# Side-chain replacements in a minibinder against an XRE family regulator

The target was an XRE family transcriptional regulator from Burkholderiaceae.

Target sequence: MQTHYLPHEETNQALAAEPRGFTPSPARFLPKEEVAACVTYRDAVRLCWKHRNPRGMTQRTLAEHLDIPASHLSSMLNEEPVDENGKARQDLPARLIDETQRVAGNRGISQWLMRQARLTIMEEVINSQGNL

Starting binder sequence: MKRLKLSKKLYEFILAFLKKMSPELAEQFEYLFEKNPFKYIDGEDIIAYVPEEIFKKYYKKFDEGYEIFKKLYEEEEQ

Predicted complex (target, then binder):
């Protein structure tokens, strides 16, 4: 005798709670010219965001992946490094670089950091490009 | 001596990246700046003085490391 299962949809409903708007993809290299145009770490983070895939990804989606408030991410991605009150805005923490790049689908931040390391050592220039 | 300059914040970001990419390059970067006996702090910047032959040695290692970095990412794109 086959019996009807009791409905357990409330359990199944809870399991559907995390649609992510995109699949993690292999990180790609951004054009060297765009990376080279970045002056600050903030510029490199903004470039990584600019080249996000899919292009429709929202900052809220990225913030959820990073487990930070959307307002904090918005501040980290702002073009201006200081707010209306002259207070420095936060930068994307180093611990979040890998996940940011994974979610955005490019290696722009890593490219810029390696470039800055080389410039500091290999081109013998007083480091005007290291300003954070 | 070669004079190197790097903001403290940028040093931290570069070092975090290098630790994941190449522990050897990370250690060398630490010795150029944080563990350099001829370094000092100027405001937000680290100023490091490096003997010429040490500078040339590390320059070569970082140039080689950069080519490894490029090759790894190019292979991932295939």
């Amino acid at each position: 005798m086959q019996t009807h299962y009791l409905p357990h949809e409330e359990t199944n409903q809870a399991l559907a709670a995390e649609p992510r708007g995109f699949t993690p993809s292999p990180a790609r290299f951004l054009p060297k010219e765009e990376v080279a145009a970045c002056v600050t770490y903030r510029d490199a983070v903004r470039l990584c965001w600019k080249h996000r895939n899919p292009r429709g990804m929202t900052q809220r989606t990225l913030a959820e992946h990073l487990d930070i408030p959307a307002s904090h991410l918005s501040s980290m991605l702002n073009e201006e490094p200081v707010d209306e009150n002259g207070k420095a805005r936060q930068d994307l923490p180093a611990r979040l670089i890998d996940e940011t790049q994974r979610v955005a689908g490019n290696r722009g931040i890593s490219q810029w950091l390696m470039r800055q390391a080389r410039l500091t050592i290999m081109e013998e220039v007083i480091n005007s490009q290291g300003n954070l | 001596m070669k004079r190197l300059k790097l903001s403290k914040k940028l040093y931290e970001f570069i070092l975090a990246f290098l630790k994941k990419m190449s522990p050897e390059l990370a250690e060398q970067f630490e010795y150029l700046f944080e563990k350099n006996p001829f370094k000092y702090i100027d405001g937000e910047d680290i100023i490091a003085y490096v003997p010429e032959e040490i500078f040339k040695k590390y320059y070569k290692k970082f140039d080689e490391g950069y080519e490894i970095f490029k090759k790894l990412y190019e292979e991932e794109e295939q």

All structures and outcomes described here were computed, and none was measured.

## 1. Leu10→Met

Leu10→Met was predicted to be harmful. In the starting design, Leu10 of the binder's first helix lay against target Trp112 and Gln116. Methionine is also hydrophobic, but its longer, flexible chain may have fitted less well, and the variant had no reliable placement on the target.

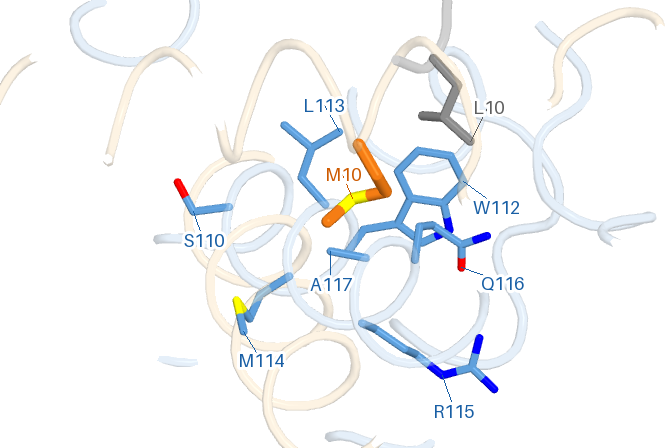
Leu10→Met overlaid on the earlier pose, with the old side chain in gray, the new one in orange, and target residues including Trp112 and Gln116 in blue. Dashes in these pictures mark polar contacts in a single prediction; the text follows the consensus of the predictions, so the two can differ.

## 2. Tyr59→Trp

The calculation disfavored Tyr59→Trp. The tyrosine, in the binder's third helix, had rested on target Ile121 and Met122. A larger indole ring may be hard to accommodate there, although the modelled complex was too uncertain to show a clash.

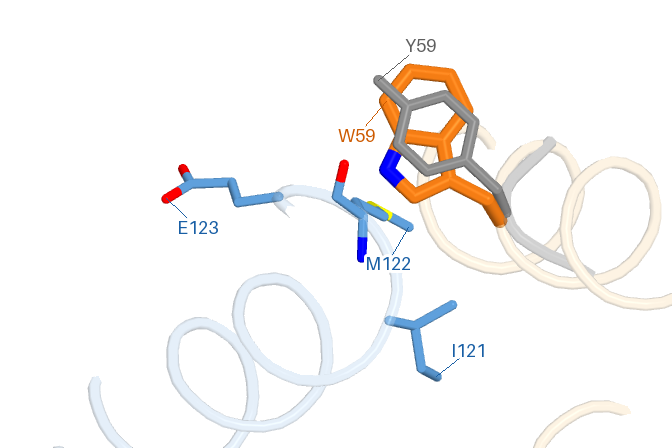
Tyr59→Trp overlaid on the earlier pose, beside target Ile121 and Met122.

## 3. Leu10→His/Lys20→Leu

Leu10→His/Lys20→Leu underperformed in silico. Histidine brought polarity to the position facing target Trp112, while leucine could not reproduce the salt bridge from binder Lys20 to target Asp98. Either first-helix replacement might explain why no dependable arrangement emerged.

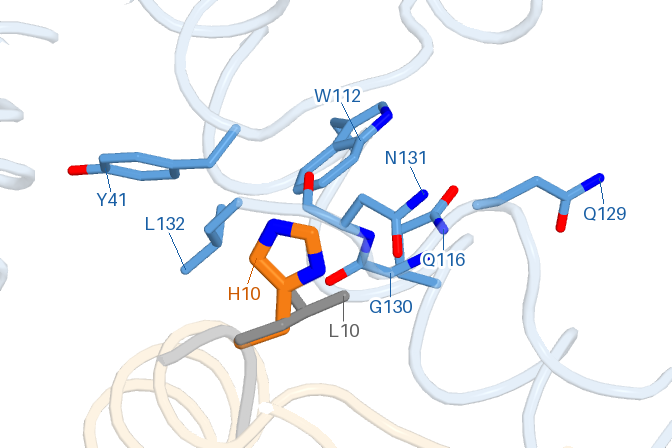
Leu10→His overlaid on the earlier pose, with target Tyr41, Trp112 and Gln116.

## 4. Phe17→Tyr

Phe17→Tyr was predicted to weaken binding. From the binder's first helix, Phe17 had contacted target Ser110, Leu113 and Met114. Tyrosine adds only a hydroxyl, but burying that group without a hydrogen-bond partner is costly. This remained a possible explanation, since the variant's contacts could not be established.

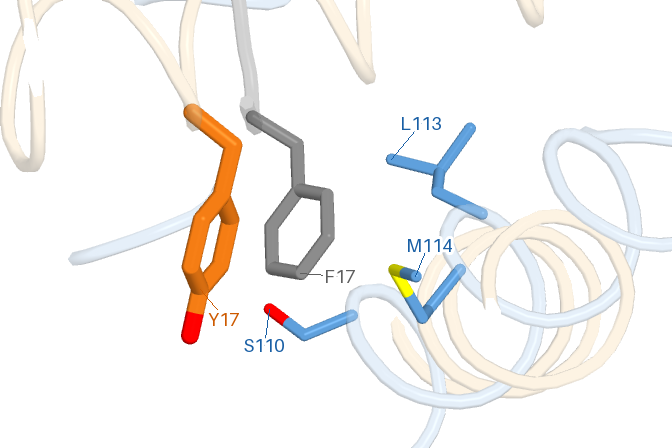
Phe17→Tyr overlaid on the earlier pose, with target Ser110, Leu113 and Met114.

## 5. Phe13→Gly

Phe13→Gly was predicted to be damaging. The binder's Phe13 had met target Tyr41 and Ala94, whereas the variant found no convincing position. Glycine offers no side chain to cover this patch and may also have loosened the first helix.

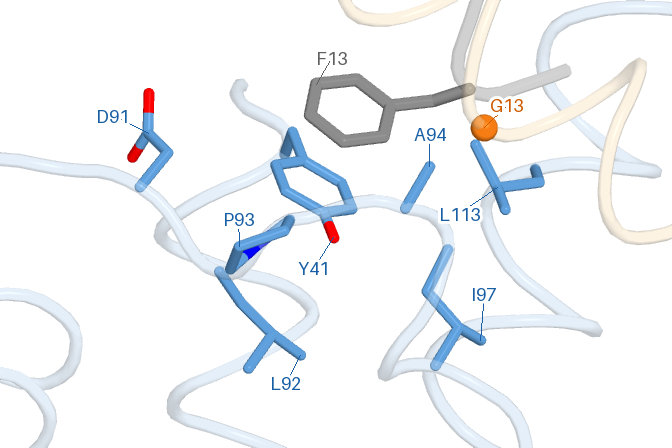
Phe13→Gly near target Tyr41, Ala94 and Leu113.

## 6. Phe13→Thr/Phe17→Leu/Glu76→Trp

Phe13→Thr/Phe17→Leu/Glu76→Trp was disfavored by the calculation. It shrank the binder side chains facing target Tyr41 and Met114, and replaced a third-helix glutamate that had no persistent partner. Reduced hydrophobic coverage was a plausible cause, but the geometry was unreliable and the effects could not be separated.

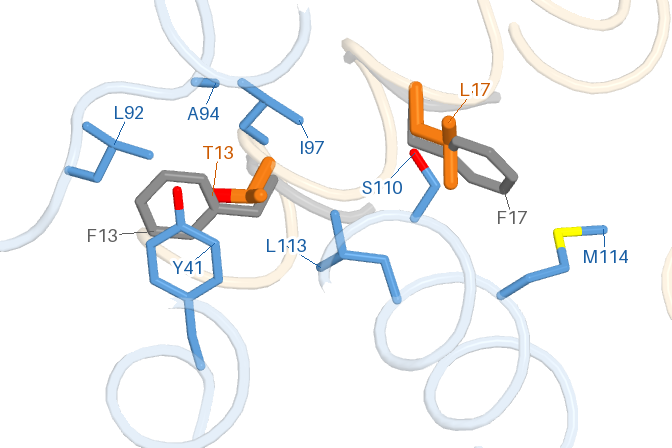
Phe13→Thr/Phe17→Leu with target Tyr41, Ala94, Leu113 and Met114.

## 7. Phe13→Trp/Tyr66→Leu/Glu77→Met

Weaker binding was predicted for Phe13→Trp/Tyr66→Leu/Glu77→Met. Binder Tyr66 had lain along target Met114 and Arg118, while binder Glu77, in a loop, made no lasting contact. Extra bulk at position 13 or loss of the ring at 66 could have mattered, but there was no trustworthy complex to distinguish them.

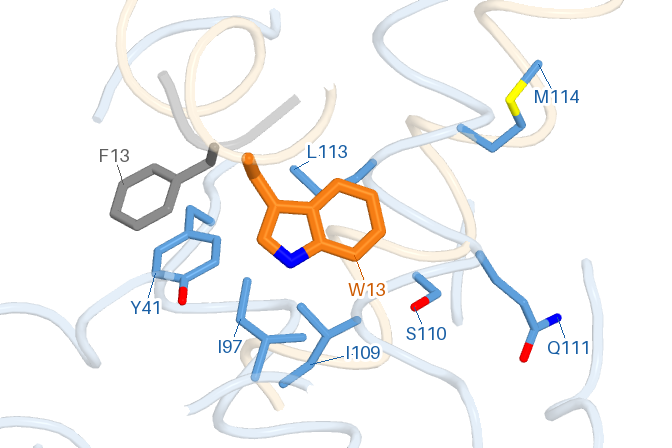
Phe13→Trp overlaid on the earlier pose, with target Tyr41, Ile97 and Leu113.

## 8. Phe33→Trp

The Phe33→Trp variant underperformed in silico. Phe33, in the binder's second helix, had covered target Thr120. The replacement preserved aromatic character yet left the binding mode unresolved, suggesting that ring size or shape mattered.

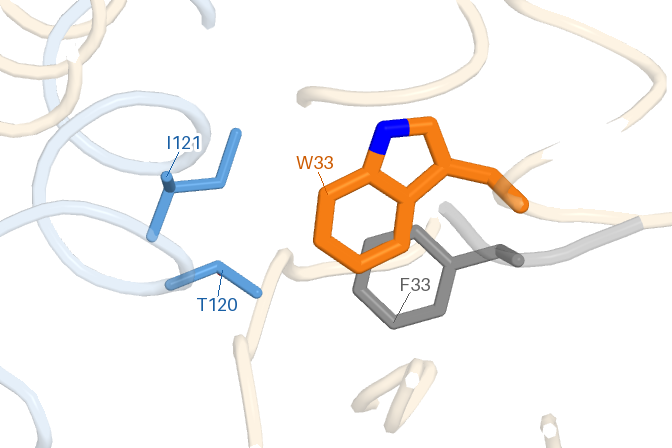
Phe33→Trp overlaid on the earlier pose, beside target Thr120 and Ile121.

## 9. Lys5→Gln

Lys5→Gln was predicted to be harmful. This lysine, in the binder's first strand, had only grazed target Thr120. Glutamine removed a positive charge, but so faint a contact did not explain why the variant could not be reliably placed.

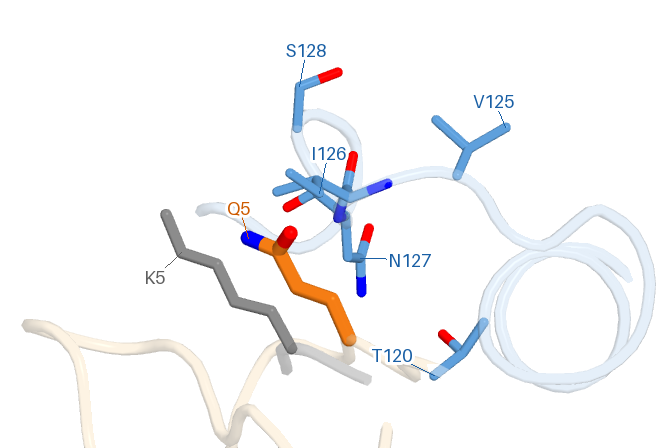
Lys5→Gln overlaid on the earlier pose, near target Thr120 and Val125.

## 10. Leu10→Trp/Phe13→Lys

The calculation disfavored Leu10→Trp/Phe13→Lys. A bulky ring replaced the leucine beside target Trp112, and a charge replaced the ring against target Tyr41 and Ala94. Crowding or the cost of burying lysine may have contributed, though the new contacts remained undefined.

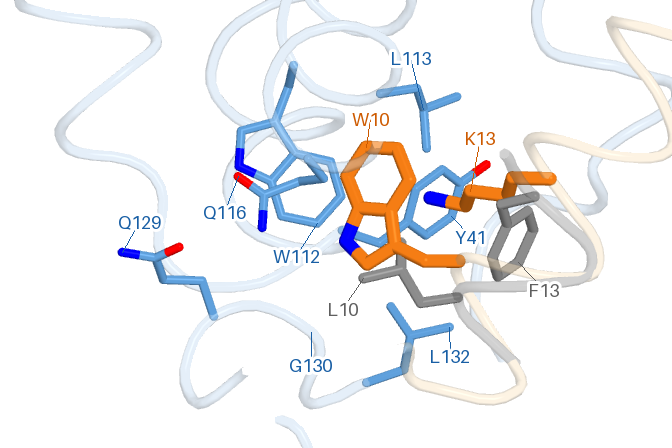
Leu10→Trp/Phe13→Lys overlaid on the earlier pose, with target Tyr41, Trp112 and Gln116.

## 11. Ile14→Glu/Leu32→Phe/Tyr59→Met

Ile14→Glu/Leu32→Phe/Tyr59→Met was predicted to be damaging, so the starting design remained the running best. Binder Ile14 had sat against target Gln116 and Ala117, and the other two residues had both touched target Ile121. Burying a carboxylate at position 14 would probably be costly, but three simultaneous replacements and an uncertain structure left the cause open.

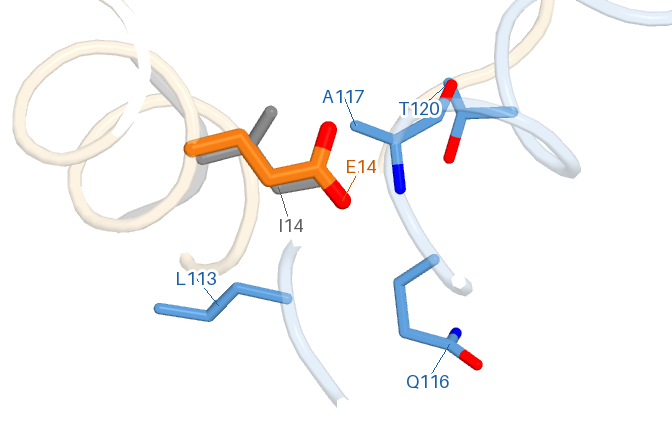
Ile14→Glu with target Leu113, Gln116, Ala117 and Thr120.

## 12. Phe13→Pro/Lys70→Glu

Phe13→Pro/Lys70→Glu outperformed the starting design in silico and became the running best. Proline kept the contacts with target Tyr41 and Ala94 and added Leu113, which binder Ile14 now also reached. Although proline often disrupts helices, its compact nonpolar ring may have allowed a closer approach here.

In the binder's third helix, Lys70 had lacked a stable partner, whereas Glu70 formed a salt bridge with target Lys32. Either replacement, or both, could have supplied the gain.

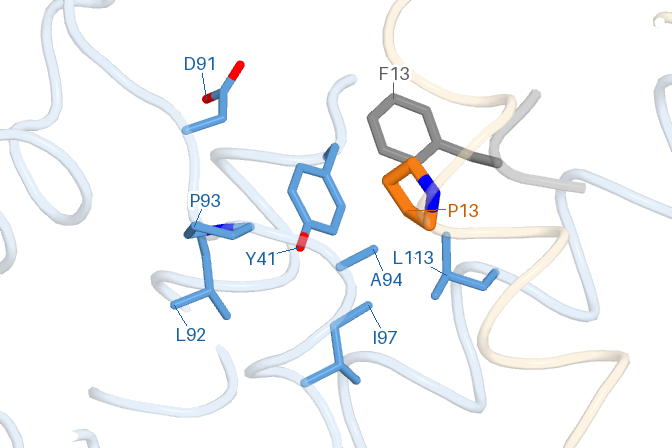
Phe13→Pro with target Tyr41, Ala94 and Leu113.

## 13. Met21→Phe

Met21→Phe was predicted to strengthen binding greatly and was carried forward. Both side chains contacted target Met114 from the binder's first helix, but a rigid aromatic face can pair well with methionine's polarizable sulfur and probably fitted more snugly. Elsewhere, binder Phe55 lost its contact with target Ile121 and gained one with Glu124.

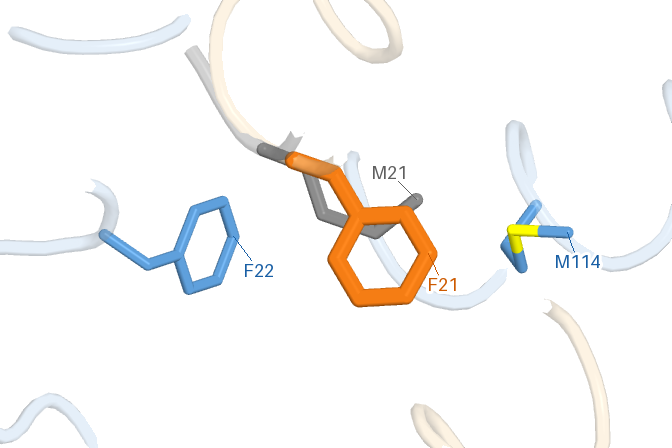
Met21→Phe beside target Phe22 and Met114.

## 14. Leu6→Ile/Tyr59→Lys

Leu6→Ile/Tyr59→Lys was strongly disfavored by the calculation. In the running best, Leu6 of the binder's strand touched target Thr120, and binder Tyr59 spanned target Ile121, Met122 and Val125. The variant had no credible docking geometry. Altered branching at position 6, the exchange of a ring for a charge in these surroundings, or their combination might have been responsible.

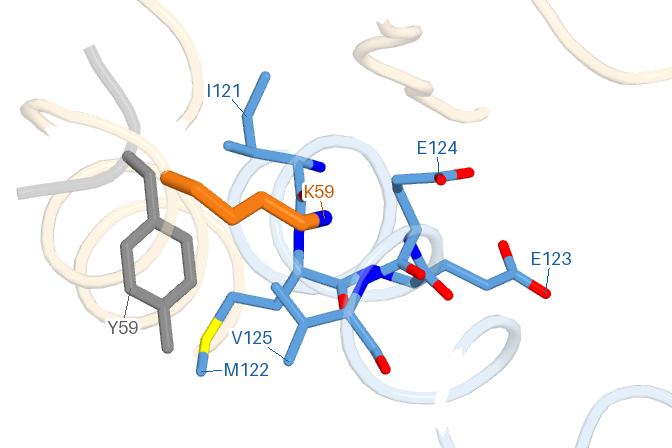
Tyr59→Lys overlaid on the earlier pose, with target Ile121, Met122, Glu124 and Val125.

## 15. Leu10→Ile/Pro13→Ile

Leu10→Ile/Pro13→Ile was predicted to be very harmful. Binder Leu10 had leaned on target Trp112, but Ile10 merely brushed target Tyr41. Position 13 kept target Tyr41 and Leu113 but lost Ala94, and binder Ile14 lost target Leu113.

New contacts from binder Lys9, Phe29 and Leu32 to target Asp91, Ala117 and Ile121, respectively, did not compensate. Two additional β-branched side chains may have disturbed the seating of the first helix.

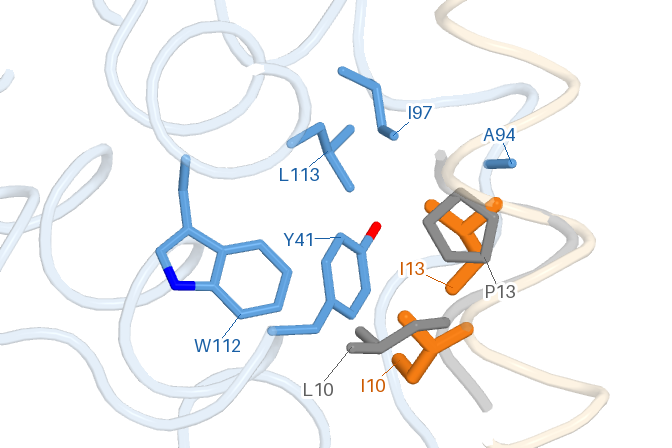
Leu10→Ile/Pro13→Ile with target Tyr41, Ala94, Trp112 and Leu113.

## 16. Arg3→Lys/Phe55→Leu/Tyr59→Lys

Arg3→Lys/Phe55→Leu/Tyr59→Lys was predicted to be advantageous and became the running best. Where binder Arg3 had only skimmed target Glu124, Lys3 lay against target Val125 and made a backbone-to-backbone hydrogen bond with it. Binder positions 55 and 59 both gave up Val125, but Leu55 kept target Glu124, and Lys59 retained target Ile121 and Met122 while adding a salt bridge to Glu124. Binder Phe29 gained target Ala117 and Ile121, and binder Phe62 also reached Ala117.

Lysine's hydrocarbon stem and charged tip plausibly suited this mixed surface. However, the same replacement at 59 had appeared in the strongly disfavored variant 14, so it could not be credited alone.

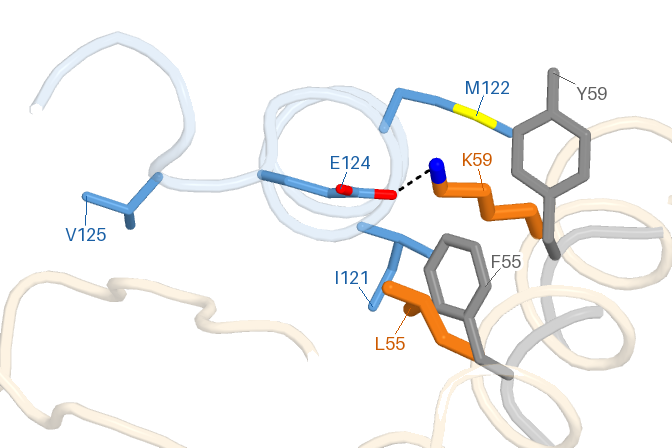
Phe55→Leu/Tyr59→Lys with target Ile121, Met122, Glu124 and Val125.

## 17. Leu32→Val/Phe62→Met/Glu76→Leu

Leu32→Val/Phe62→Met/Glu76→Leu was predicted to be tolerated, but brought no clear gain and was not retained. Binder position 32 lost a marginal contact with target Ile121. Met62 kept target Ala117 and Ile121 and added Arg118, while Leu76 stayed on target Phe29 without the glutamate's salt bridge to target Arg107.

The binder also shifted. Its Tyr58 gained a hydrogen bond to target Thr120 and a contact with Ile121, and its Leu10 reached target Gln116, but its Lys3 and Leu6 parted from target Val125 and Thr120. Gains and losses apparently balanced.

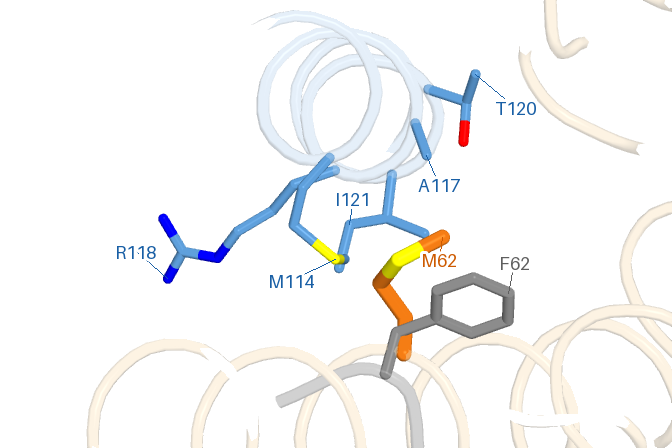
Phe62→Met with target Ala117, Arg118 and Ile121.

## 18. Phe29→Val/Phe69→Arg/Glu76→Met

Phe29→Val/Phe69→Arg/Glu76→Met underperformed by a wide margin in silico. The binder's Phe29 had covered target Ala117 and Ile121, and its Phe69 had met target Phe29, Gln111 and Met114. Both rings were removed, along with the charge that paired with target Arg107, and no well-defined complex remained. Variant 17 had absorbed the loss of that salt bridge, making the ring replacements the likelier causes.

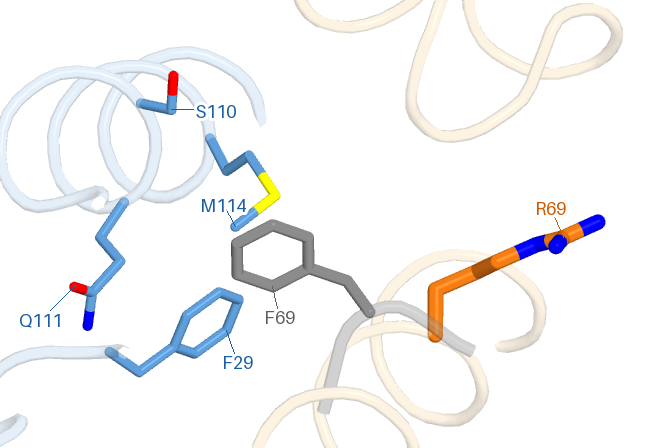
Phe69→Arg with target Phe29, Gln111 and Met114.

## The overall best and the target's preferences

Variant 16 was the overall best and far outperformed the starting design in silico. It carried Arg3→Lys/Phe13→Pro/Met21→Phe/Phe55→Leu/Tyr59→Lys/Lys70→Glu.

Final binder sequence: MKKLKLSKKLYEPILAFLKKFSPELAEQFEYLFEKNPFKYIDGEDIIAYVPEEILKKYKKKFDEGYEIFEKLYEEEEQ

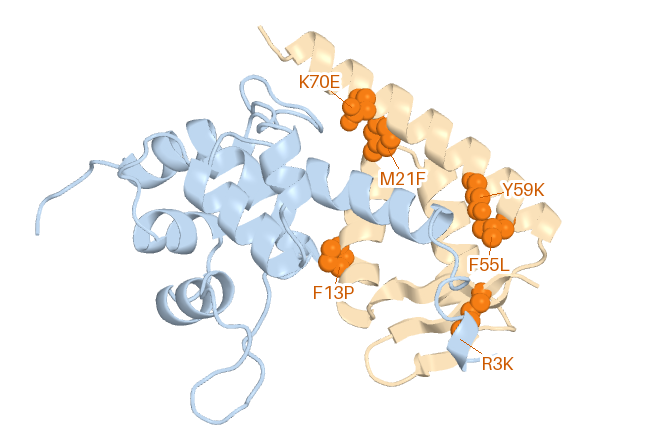
The whole final complex, with the target in pale blue, the binder in pale orange and side chains that differ from the start as orange spheres.

The predictions favored close hydrophobic coverage of the target's helical surface from Ser110 to Met122. Binder aromatics at 17, 21, 66 and 69 surrounded target Met114, with phenylalanine at 21 giving the only gain traced to a single replacement. Binder Leu10, Pro13 and Ile14 covered the patch around target Tyr41, Trp112 and Leu113, while binder Phe29, Phe33 and Phe62 covered target Ala117, Thr120 and Ile121. Methionine at 62 was tolerated in combination.

Around this core, the favored design matched charges: binder Lys9, Lys20 and Lys59 paired with target Asp91, Asp98 and Glu124, and binder Asp63, Glu70 and Glu76 with target Arg118, Lys32 and Arg107. The binder's strand added a backbone hydrogen bond to target Val125.

Among single replacements in the binder, the predictions argued against glutamine at 5, methionine at 10, glycine at 13, tyrosine at 17 and tryptophan at 33 or 59. Less directly, combined replacements cautioned against charges at 13, 14 or 69, paired isoleucines at 10 and 13, and a smaller side chain at 29. Overall, the calculation favored nonpolar side chains of well-matched shape at the center and complementary charges at the rim.